# A minibinder against a Replication factor A C-terminal domain-containing protein

The starting design is a 69-residue helical minibinder set against a Replication factor A C-terminal domain-containing protein from Thalictrum thalictroides. All structures and effects on binding described here come from computation, with no experimental measurement behind them.

Target sequence: MAFNNTTPPTKSGTKRTLHQQSITPISEIAPRIAEAIKPFSIVCEATITAVHHDQGFLYDACTGCTKAVSKRGGSYWCYKCKELVDEPDIRLRIQFEIEDETAKQDITVFEEQAKKLLGKSLNDLLDLSAQENGKTLVNEALDQIVGKRLRFYIRISEFNLTNPDSPPTAQKFSEATEKEAKNPKQN

Starting binder sequence: VSDEEELRELVAAADARQRQGMPSKSQLRGFLRFMLNSDNEKLARIARRRFRKYWRRNRRYFDRRLRKQ

Here is the predicted structure of the unmutated complex.
């Protein structure tokens, strides 16, 4: 039995060099989640304003499919494989806040996209954690992404539709369009 | 269950797995969570020390599994 028949497969490698011009203001995300019946994708251009250090940089991953697993008592459940997982893998994940002129939004980024954004692998972050002042070093490494303005390709999943407080995933990102900030604040 | 008792149980579980030669990635995550998030400075320091030892002792074992698995 298929776990999630309504979720479209992730399409990596979209070879559209043309700029997708359907930029969604962040303020429209919550209303669209409230109205949506099916998963959807949006593009936002926004600046990273904070990394959620208390969320760490790891997630528990299914050993069969690498999707995040949920803790169930003394074990874990993979909703894609529909199986219990006793000893999940750990994989790279960061959560951070992005902001445009309309609102703020929490976003999750996984694995290769998180590595690309941070310039550091999971092992690099674990090595930092093990050093003297490791908490400080890790938080500084995570914070170096703050201030970047990017184009985020965001997936609103079935889980997000039923759990609107859950941060959606940016499945990829690219450089933002060269777009002036609306009258940047002066002293 | 208090945070102190939870950390003690995590330490005991990690020690048991180390004796079996089967260190667990979930203990790494557990120690890291306490290290990063505990309001109790003493517990955070204990978790950090255990994380450092556990990661350094077992990193070759974990590195092969993290990369290849």
């Amino acid at each position: 039995m298929a776990f999630n028949n309504t979720t479209p497969p992730t399409k990596s490698g979209t070879k559209r060099t043309l700029h997708q011009q359907s930029i969604t203001p962040i303020s429209e995300i919550a209303p669209r989640i409230a109205e949506a019946i099916k998963p959807f994708s949006i593009v936002c251009e926004a600046t990273i304003t904070a990394v959620h250090h208390d969320q760490g940089f790891l997630y528990d991953a299914c050993t069969g499919c690498t999707k995040a697993v949920s803790k169930r008592g003394g074990s874990y459940w993979c909703y894609k494989c529909k199986e219990l997982v006793d000893e999940p893998d750990i994989r790279l994940r960061i959560q951070f806040e992005i902001e445009d002129e309309t609102a703020k939004q929490d976003i999750t980024v996984f694995e290769e996209q998180a590595k690309k954004l941070l310039g550091k692998s999971l092992n690099d972050l674990l090595d930092l954690s093990a050093q003297e002042n490791g908490k400080t070093l890790v938080n500084e490494a995570l914070d170096q992404i703050v201030g970047k303005r990017l184009r985020f390709y965001i997936r609103i999943s079935e889980f997000n539709l039923t759990n609107p407080d859950s941060p959606p995933t940016a499945q990829k990102f690219s450089e933002a369009t060269e777009k002036e900030a609306k009258n940047p604040k002066q002293n | 269950v208090s945070d102190e008792e939870e950390l003690r149980e995590l330490v005991a579980a990690a020690d048991a797995r180390q004796r079996q030669g089967m260190p667990s990635k979930s203990q790494l995550r557990g120690f890291l969570r306490f290290m990063l998030n505990s309001d109790n400075e003493k517990l955070a320091r204990i978790a950090r020390r255990r994380f450092r030892k556990y990661w350094r002792r077992n990193r070759r074992y974990f590195d092969r599994r993290l990369r290849k698995q």

The binder sits mainly on its second and third helices. From helix 2, K25 and R29 pair with the target's D89 and D60, L32 rests on its F57 and L58, and L36 meets its K135. From helix 3, F51 and W55 cover a target helix around L126, while R59 and D63 reach the target's D127 and N123. Helix 1 adds a salt bridge from R17 to the target's E87. Every substitution below is in the binder and is made on the running best, initially this design.

## Design 1: R59N

R59N is predicted to bind more loosely than the starting design. The arginine in helix 3 forms a salt bridge with the target's D127, whereas the shorter, neutral asparagine only grazes D127 and N123. The lost charge pair is a likely cause, although the binder also shifts and other contacts rearrange.

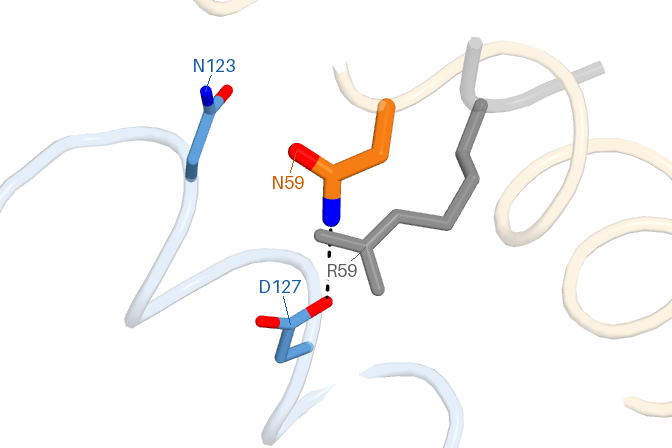
R59N beside the target's N123 and D127, with the old side chain in gray, the new one in orange and target residues in blue. The close-ups each come from a single predicted structure, whose polar contacts are dashed; the description keeps to bonds found in a majority of the models.

## Design 2: F51Q

With F51Q, the modelled complex seems more loosely bound. The phenylalanine in helix 3 spans the target's L126, S129 and A130. Glutamine hydrogen-bonds to S129 but leaves the other two, suggesting that one polar bond cannot replace broad nonpolar coverage.

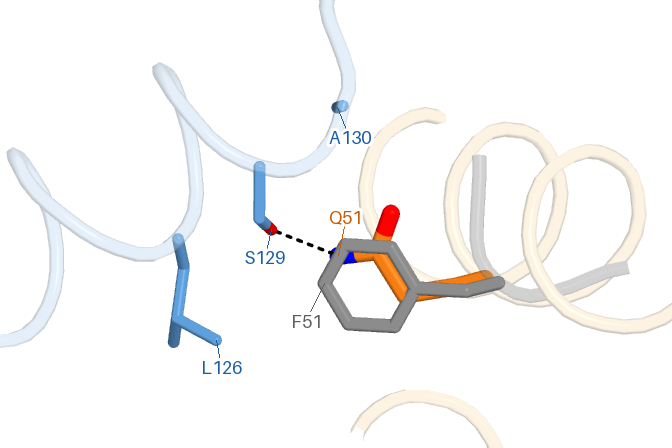
F51Q with the target's L126, S129 and A130.

## Design 3: D63K

The D63K variant has much stronger predicted binding than the running best. Aspartate hydrogen-bonds to the target's N123 but places a negative charge near its D127. Lysine lies against N123 and forms a salt bridge with D127, plausibly turning repulsion into attraction. Helix 2 also gains contacts, and D63K is carried forward.

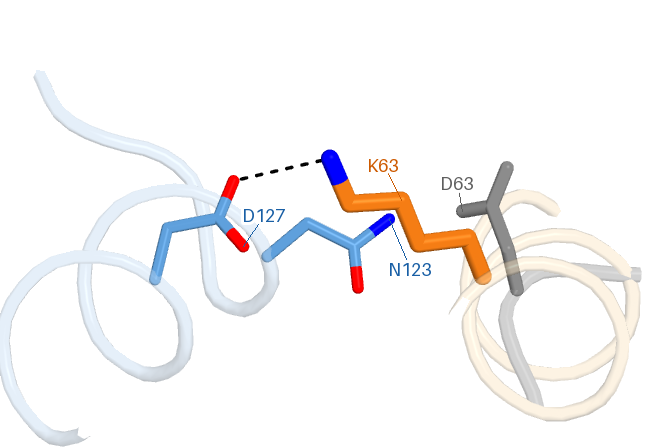
D63K with the target's N123 and D127.

## Design 4: W55P+K63R

W55P+K63R is expected to be far looser than the running best. W55 covers the target's L126 and hydrogen-bonds to D127, which K63 also engages. Neither replacement holds a lasting contact, and the binder shifts. Proline could disrupt helix 3 as well as remove a large ring, but the two substitutions cannot be judged separately.

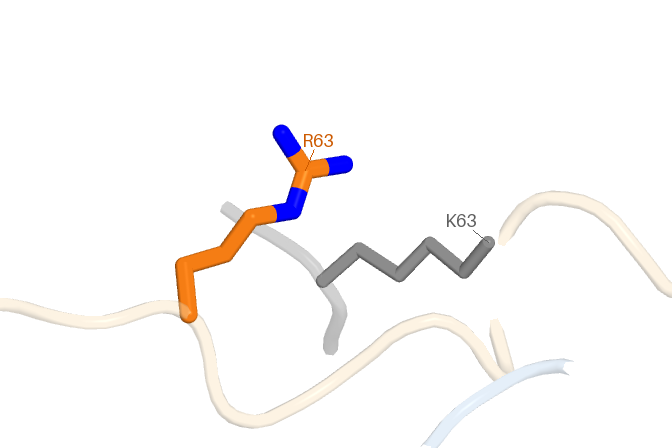
K63R, with the old binder laid onto the new pose and no target residue near enough to draw.

## Design 5: Q27L

With Q27L, the complex is predicted to be more tightly bound. Neither side chain at this helix 2 position keeps a steady hold on the target, so contacts do not explain the gain. Leucine might stabilize the binder's own helix. Q27L joins D63K in the running best.

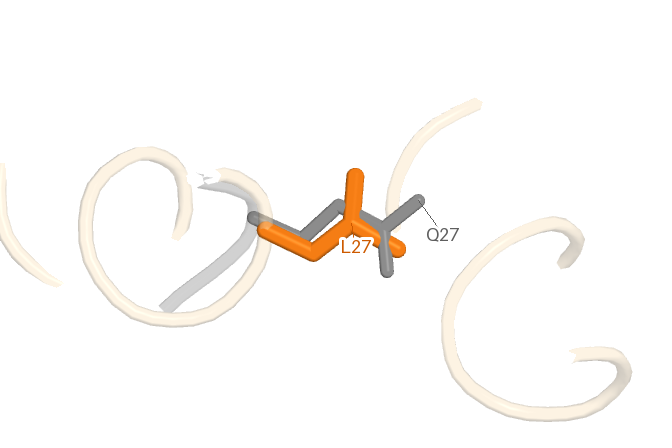
Q27L, with no target residue near enough to draw.

## Design 6: F51I+K63I

Computed binding of F51I+K63I is much weaker than that of the running best. I51 retains only the target's S129, giving up L126 and A130. I63 still touches N123 but cannot form a salt bridge with D127. Both losses could matter, and their shares are unknown.

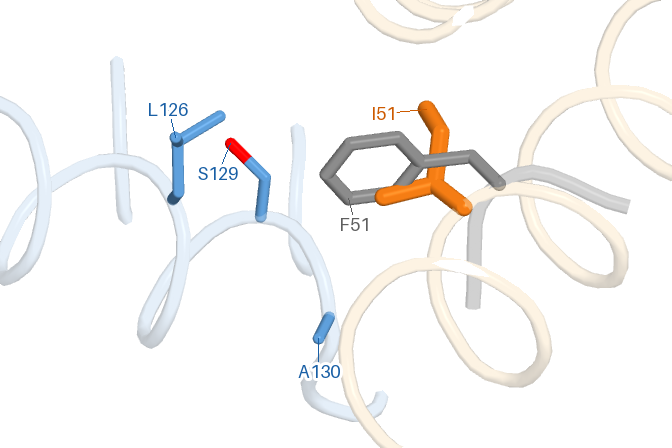
F51I with the target's L126, S129 and A130.

## Design 7: F51V

F51V is predicted to be far looser than the running best. Valine is nonpolar, yet like glutamine and isoleucine it reaches only the target's S129. Some polar contacts elsewhere also disappear. The position appears to need the breadth of the ring, beyond hydrophobicity alone.

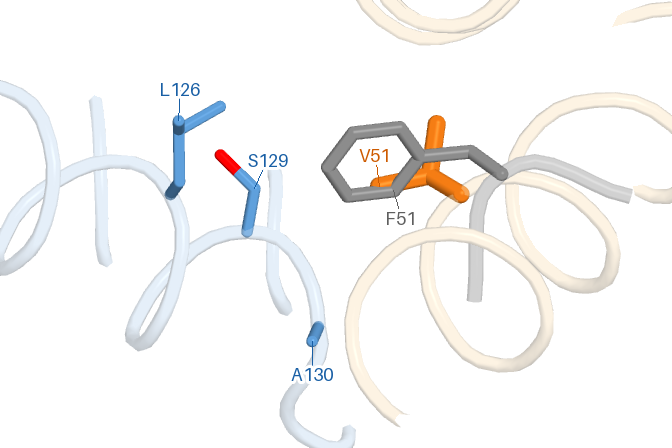
F51V with the target's L126, S129 and A130.

## Design 8: L36I

With L36I, the modelled complex seems more loosely bound. The backbone hydrogen bond from helix 2 to the target's K135 survives, but the packing against that lysine does not. Isoleucine branches closer to the backbone than leucine, which may leave its bulk poorly placed.

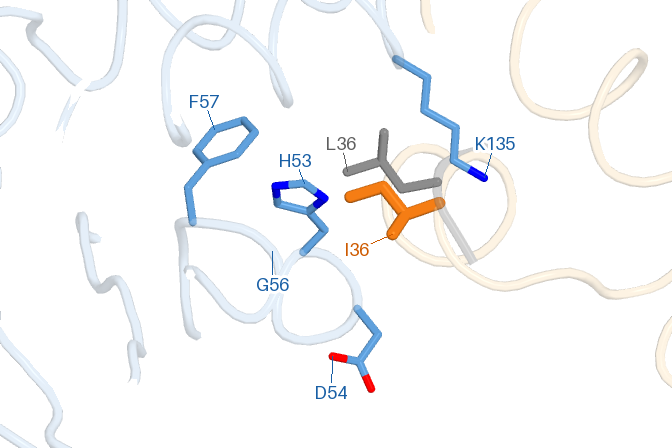
L36I with the target's H53, D54, G56, F57 and K135.

## Design 9: R29H+L36F

The R29H+L36F variant has stronger predicted binding than the running best. H29 trades arginine's salt bridge with the target's D60 for a hydrogen bond, keeps L58, and touches Y59 while leaving I90. F36 preserves both interactions with the target's K135 and extends to V138. The rings may fit these surfaces better, though neither can be credited alone. Both are carried forward.

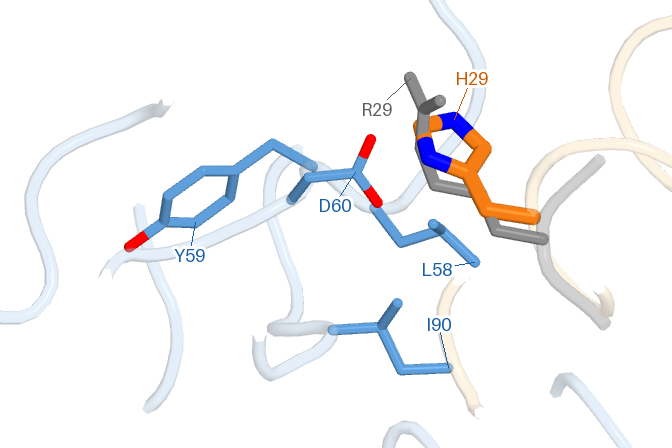
R29H with the target's L58, Y59, D60 and I90.

## Design 10: L28V

L28V is expected to be looser than the running best. Valine packs against the target's I90, which leucine only brushes, but the binder's H29 loses Y59 and its M35 loses G134 and K135. A local gain seems to come at a cost along the rest of helix 2.

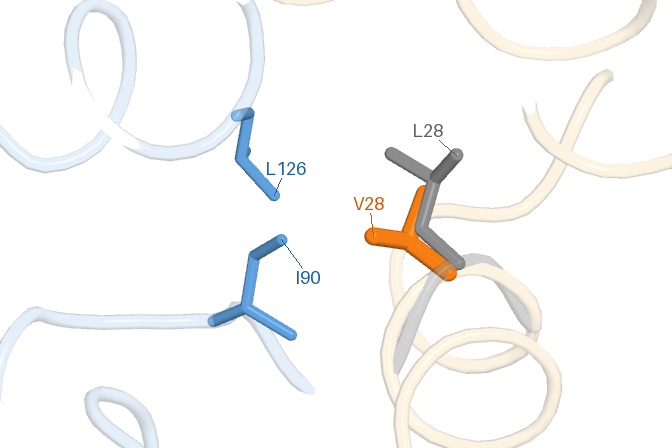
L28V with the target's I90 and L126.

## Design 11: M35K

With M35K, the complex is predicted to be more loosely bound. Methionine in helix 2 lies against the target's G134 and K135, while lysine makes only glancing contact. A positive charge beside K135 is probably less welcome than a flexible nonpolar chain.

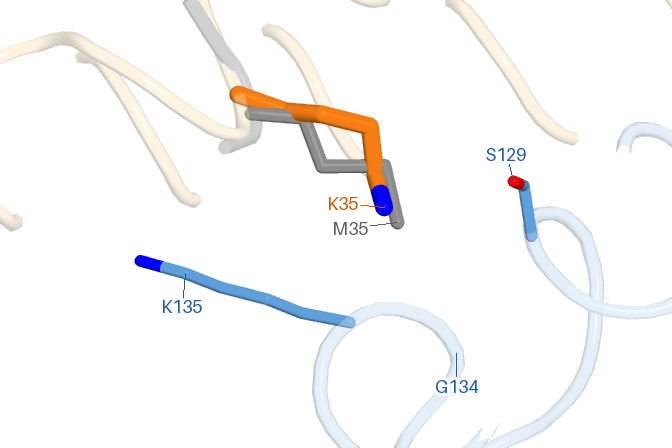
M35K with the target's S129, G134 and K135.

## Design 12: L32K

Computed binding of L32K is much weaker than that of the running best. By now, L32 only lightly touches the target's F57, L58, L126 and S129. Lysine packs against F57 and L58, but brings a charge into largely nonpolar surroundings, where shedding water is likely costly. The binder's M35 also loses its packing.

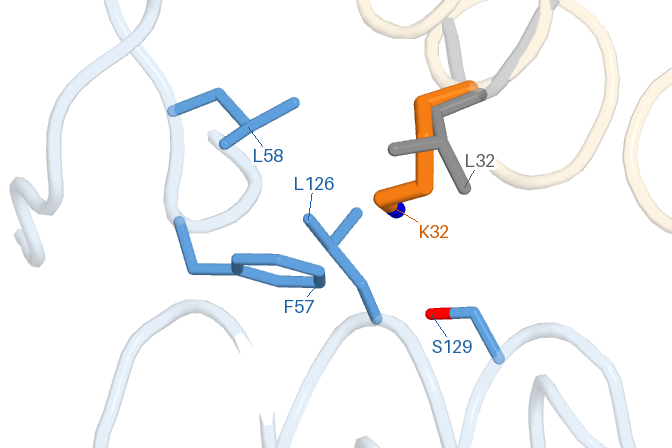
L32K with the target's F57, L58, L126 and S129.

## Design 13: W55Y

W55Y is predicted to be on par with the running best and is not kept. Tyrosine reproduces tryptophan's packing on the target's L126, D127 and A130 and its hydrogen bond to D127. An aromatic ring with a donor seems sufficient, even though the binder's K63 loses its salt bridge in this model.

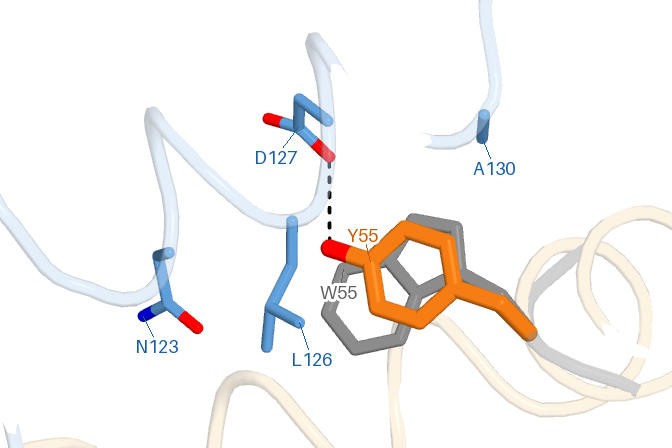
W55Y with the target's N123, L126, D127 and A130.

## Design 14: K25G

With K25G, the modelled complex seems just as tightly bound. Glycine keeps the backbone hydrogen bond to the target's E87 but loses the salt bridge with D89 and the packing on I90. The binder's R65 takes over D89 and its S26 bonds to Y76, which may compensate. K25 stays.

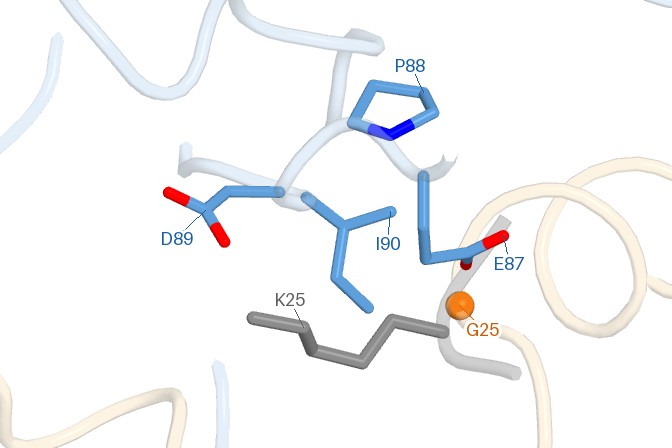
K25G with the target's E87, P88, D89 and I90.

## Design 15: R17H

The R17H variant has about the same predicted binding as the running best. Histidine scarcely reaches the target's E87, so the salt bridge from helix 1 appears to contribute little. R17 stays.

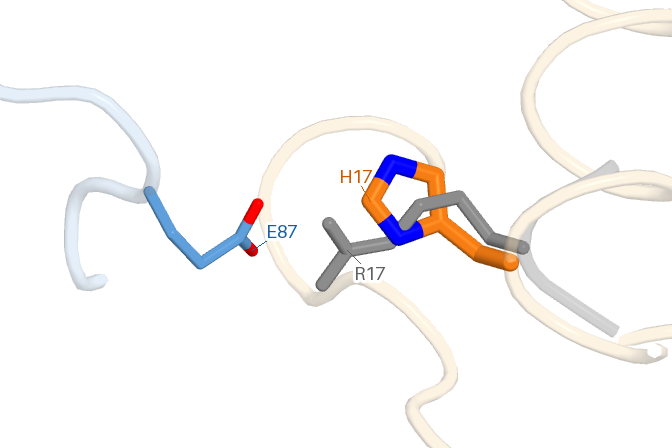
R17H with the target's E87.

## Design 16: R52V

R52V is expected to match the running best and is not kept. Valine still rests on the target's A130, but lacks arginine's hydrogen bond to that backbone and its salt bridge with E132. These polar links from helix 3 seem dispensable.

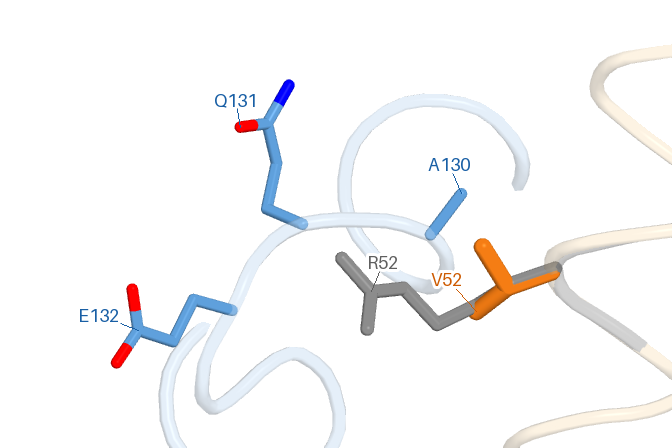
R52V with the target's A130, Q131 and E132.

## Design 17: S26A+W55Y

With S26A+W55Y, the complex is predicted to be just as tightly bound. Alanine sits against the target's Y76 and P88 as serine does, and Y55 again mirrors tryptophan's contacts. The serine hydroxyl appears unnecessary in this pairing, and the running best is unchanged.

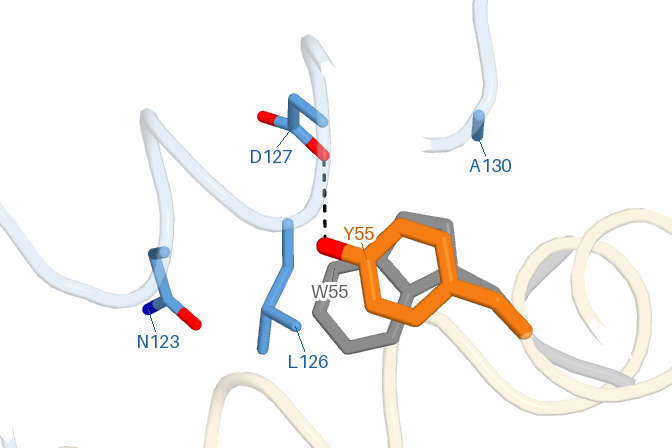
W55Y with the target's N123, L126, D127 and A130.

## Design 18: L32E

Computed binding of L32E is weaker than that of the running best. Glutamate packs on the target's F57 and L58 and hydrogen-bonds to S129, but the binder's M35 loses its packing and F36 its backbone bond to K135. Together with L32K, this suggests that either charge is unwelcome here.

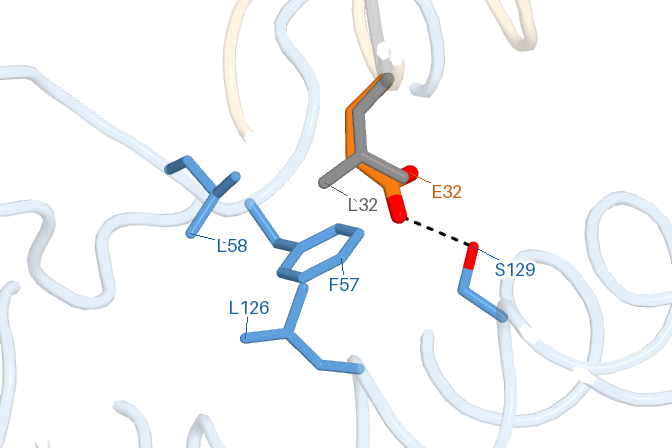
L32E with the target's F57, L58, L126 and S129.

## The best design

The overall best is design 9, which carries Q27L+R29H+L36F+D63K. It is predicted to bind far more strongly than the starting design, and its interface is modelled with confidence.

Final binder sequence: VSDEEELRELVAAADARQRQGMPSKSLLHGFLRFMFNSDNEKLARIARRRFRKYWRRNRRYFKRRLRKQ

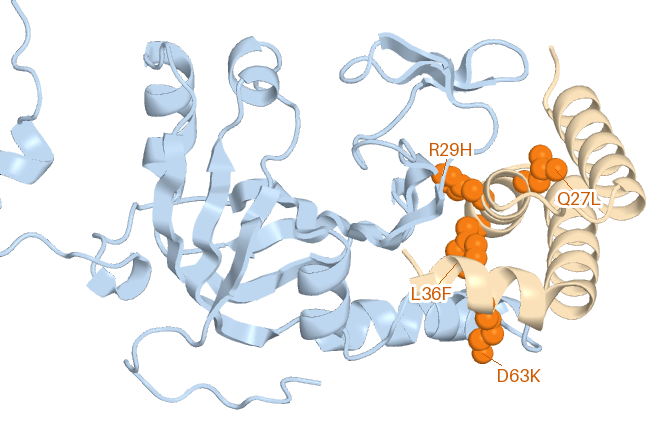
The whole final complex, with the target in pale blue, the binder in pale orange and side chains that differ from the start as orange spheres.

## What this target wants from a binder

On binder helix 3, the predictions favor broad rings over the target's L126 and A130: phenylalanine at 51, and tryptophan or tyrosine at 55 to donate a hydrogen bond to D127. They also favor positive charge near D127, supplied by R59 and K63.

On helix 2, they favor nonpolar L32 beside the target's F57 and L58, and M35 against its G134 and K135. H29 near the target's D60 and F36 on its K135 and V138 are favored as a pair. Leucine is preferred at 28 and, for unclear reasons, at 27. Positions 17, 25, 26 and 52 tolerate the replacements tried.

The predictions argue against smaller side chains at 51, asparagine at 59, aspartate at 63, either charge at 32, lysine at 35, and valine at 28 or isoleucine at 36. Proline at 55 is also suspect, although it appears only alongside another substitution.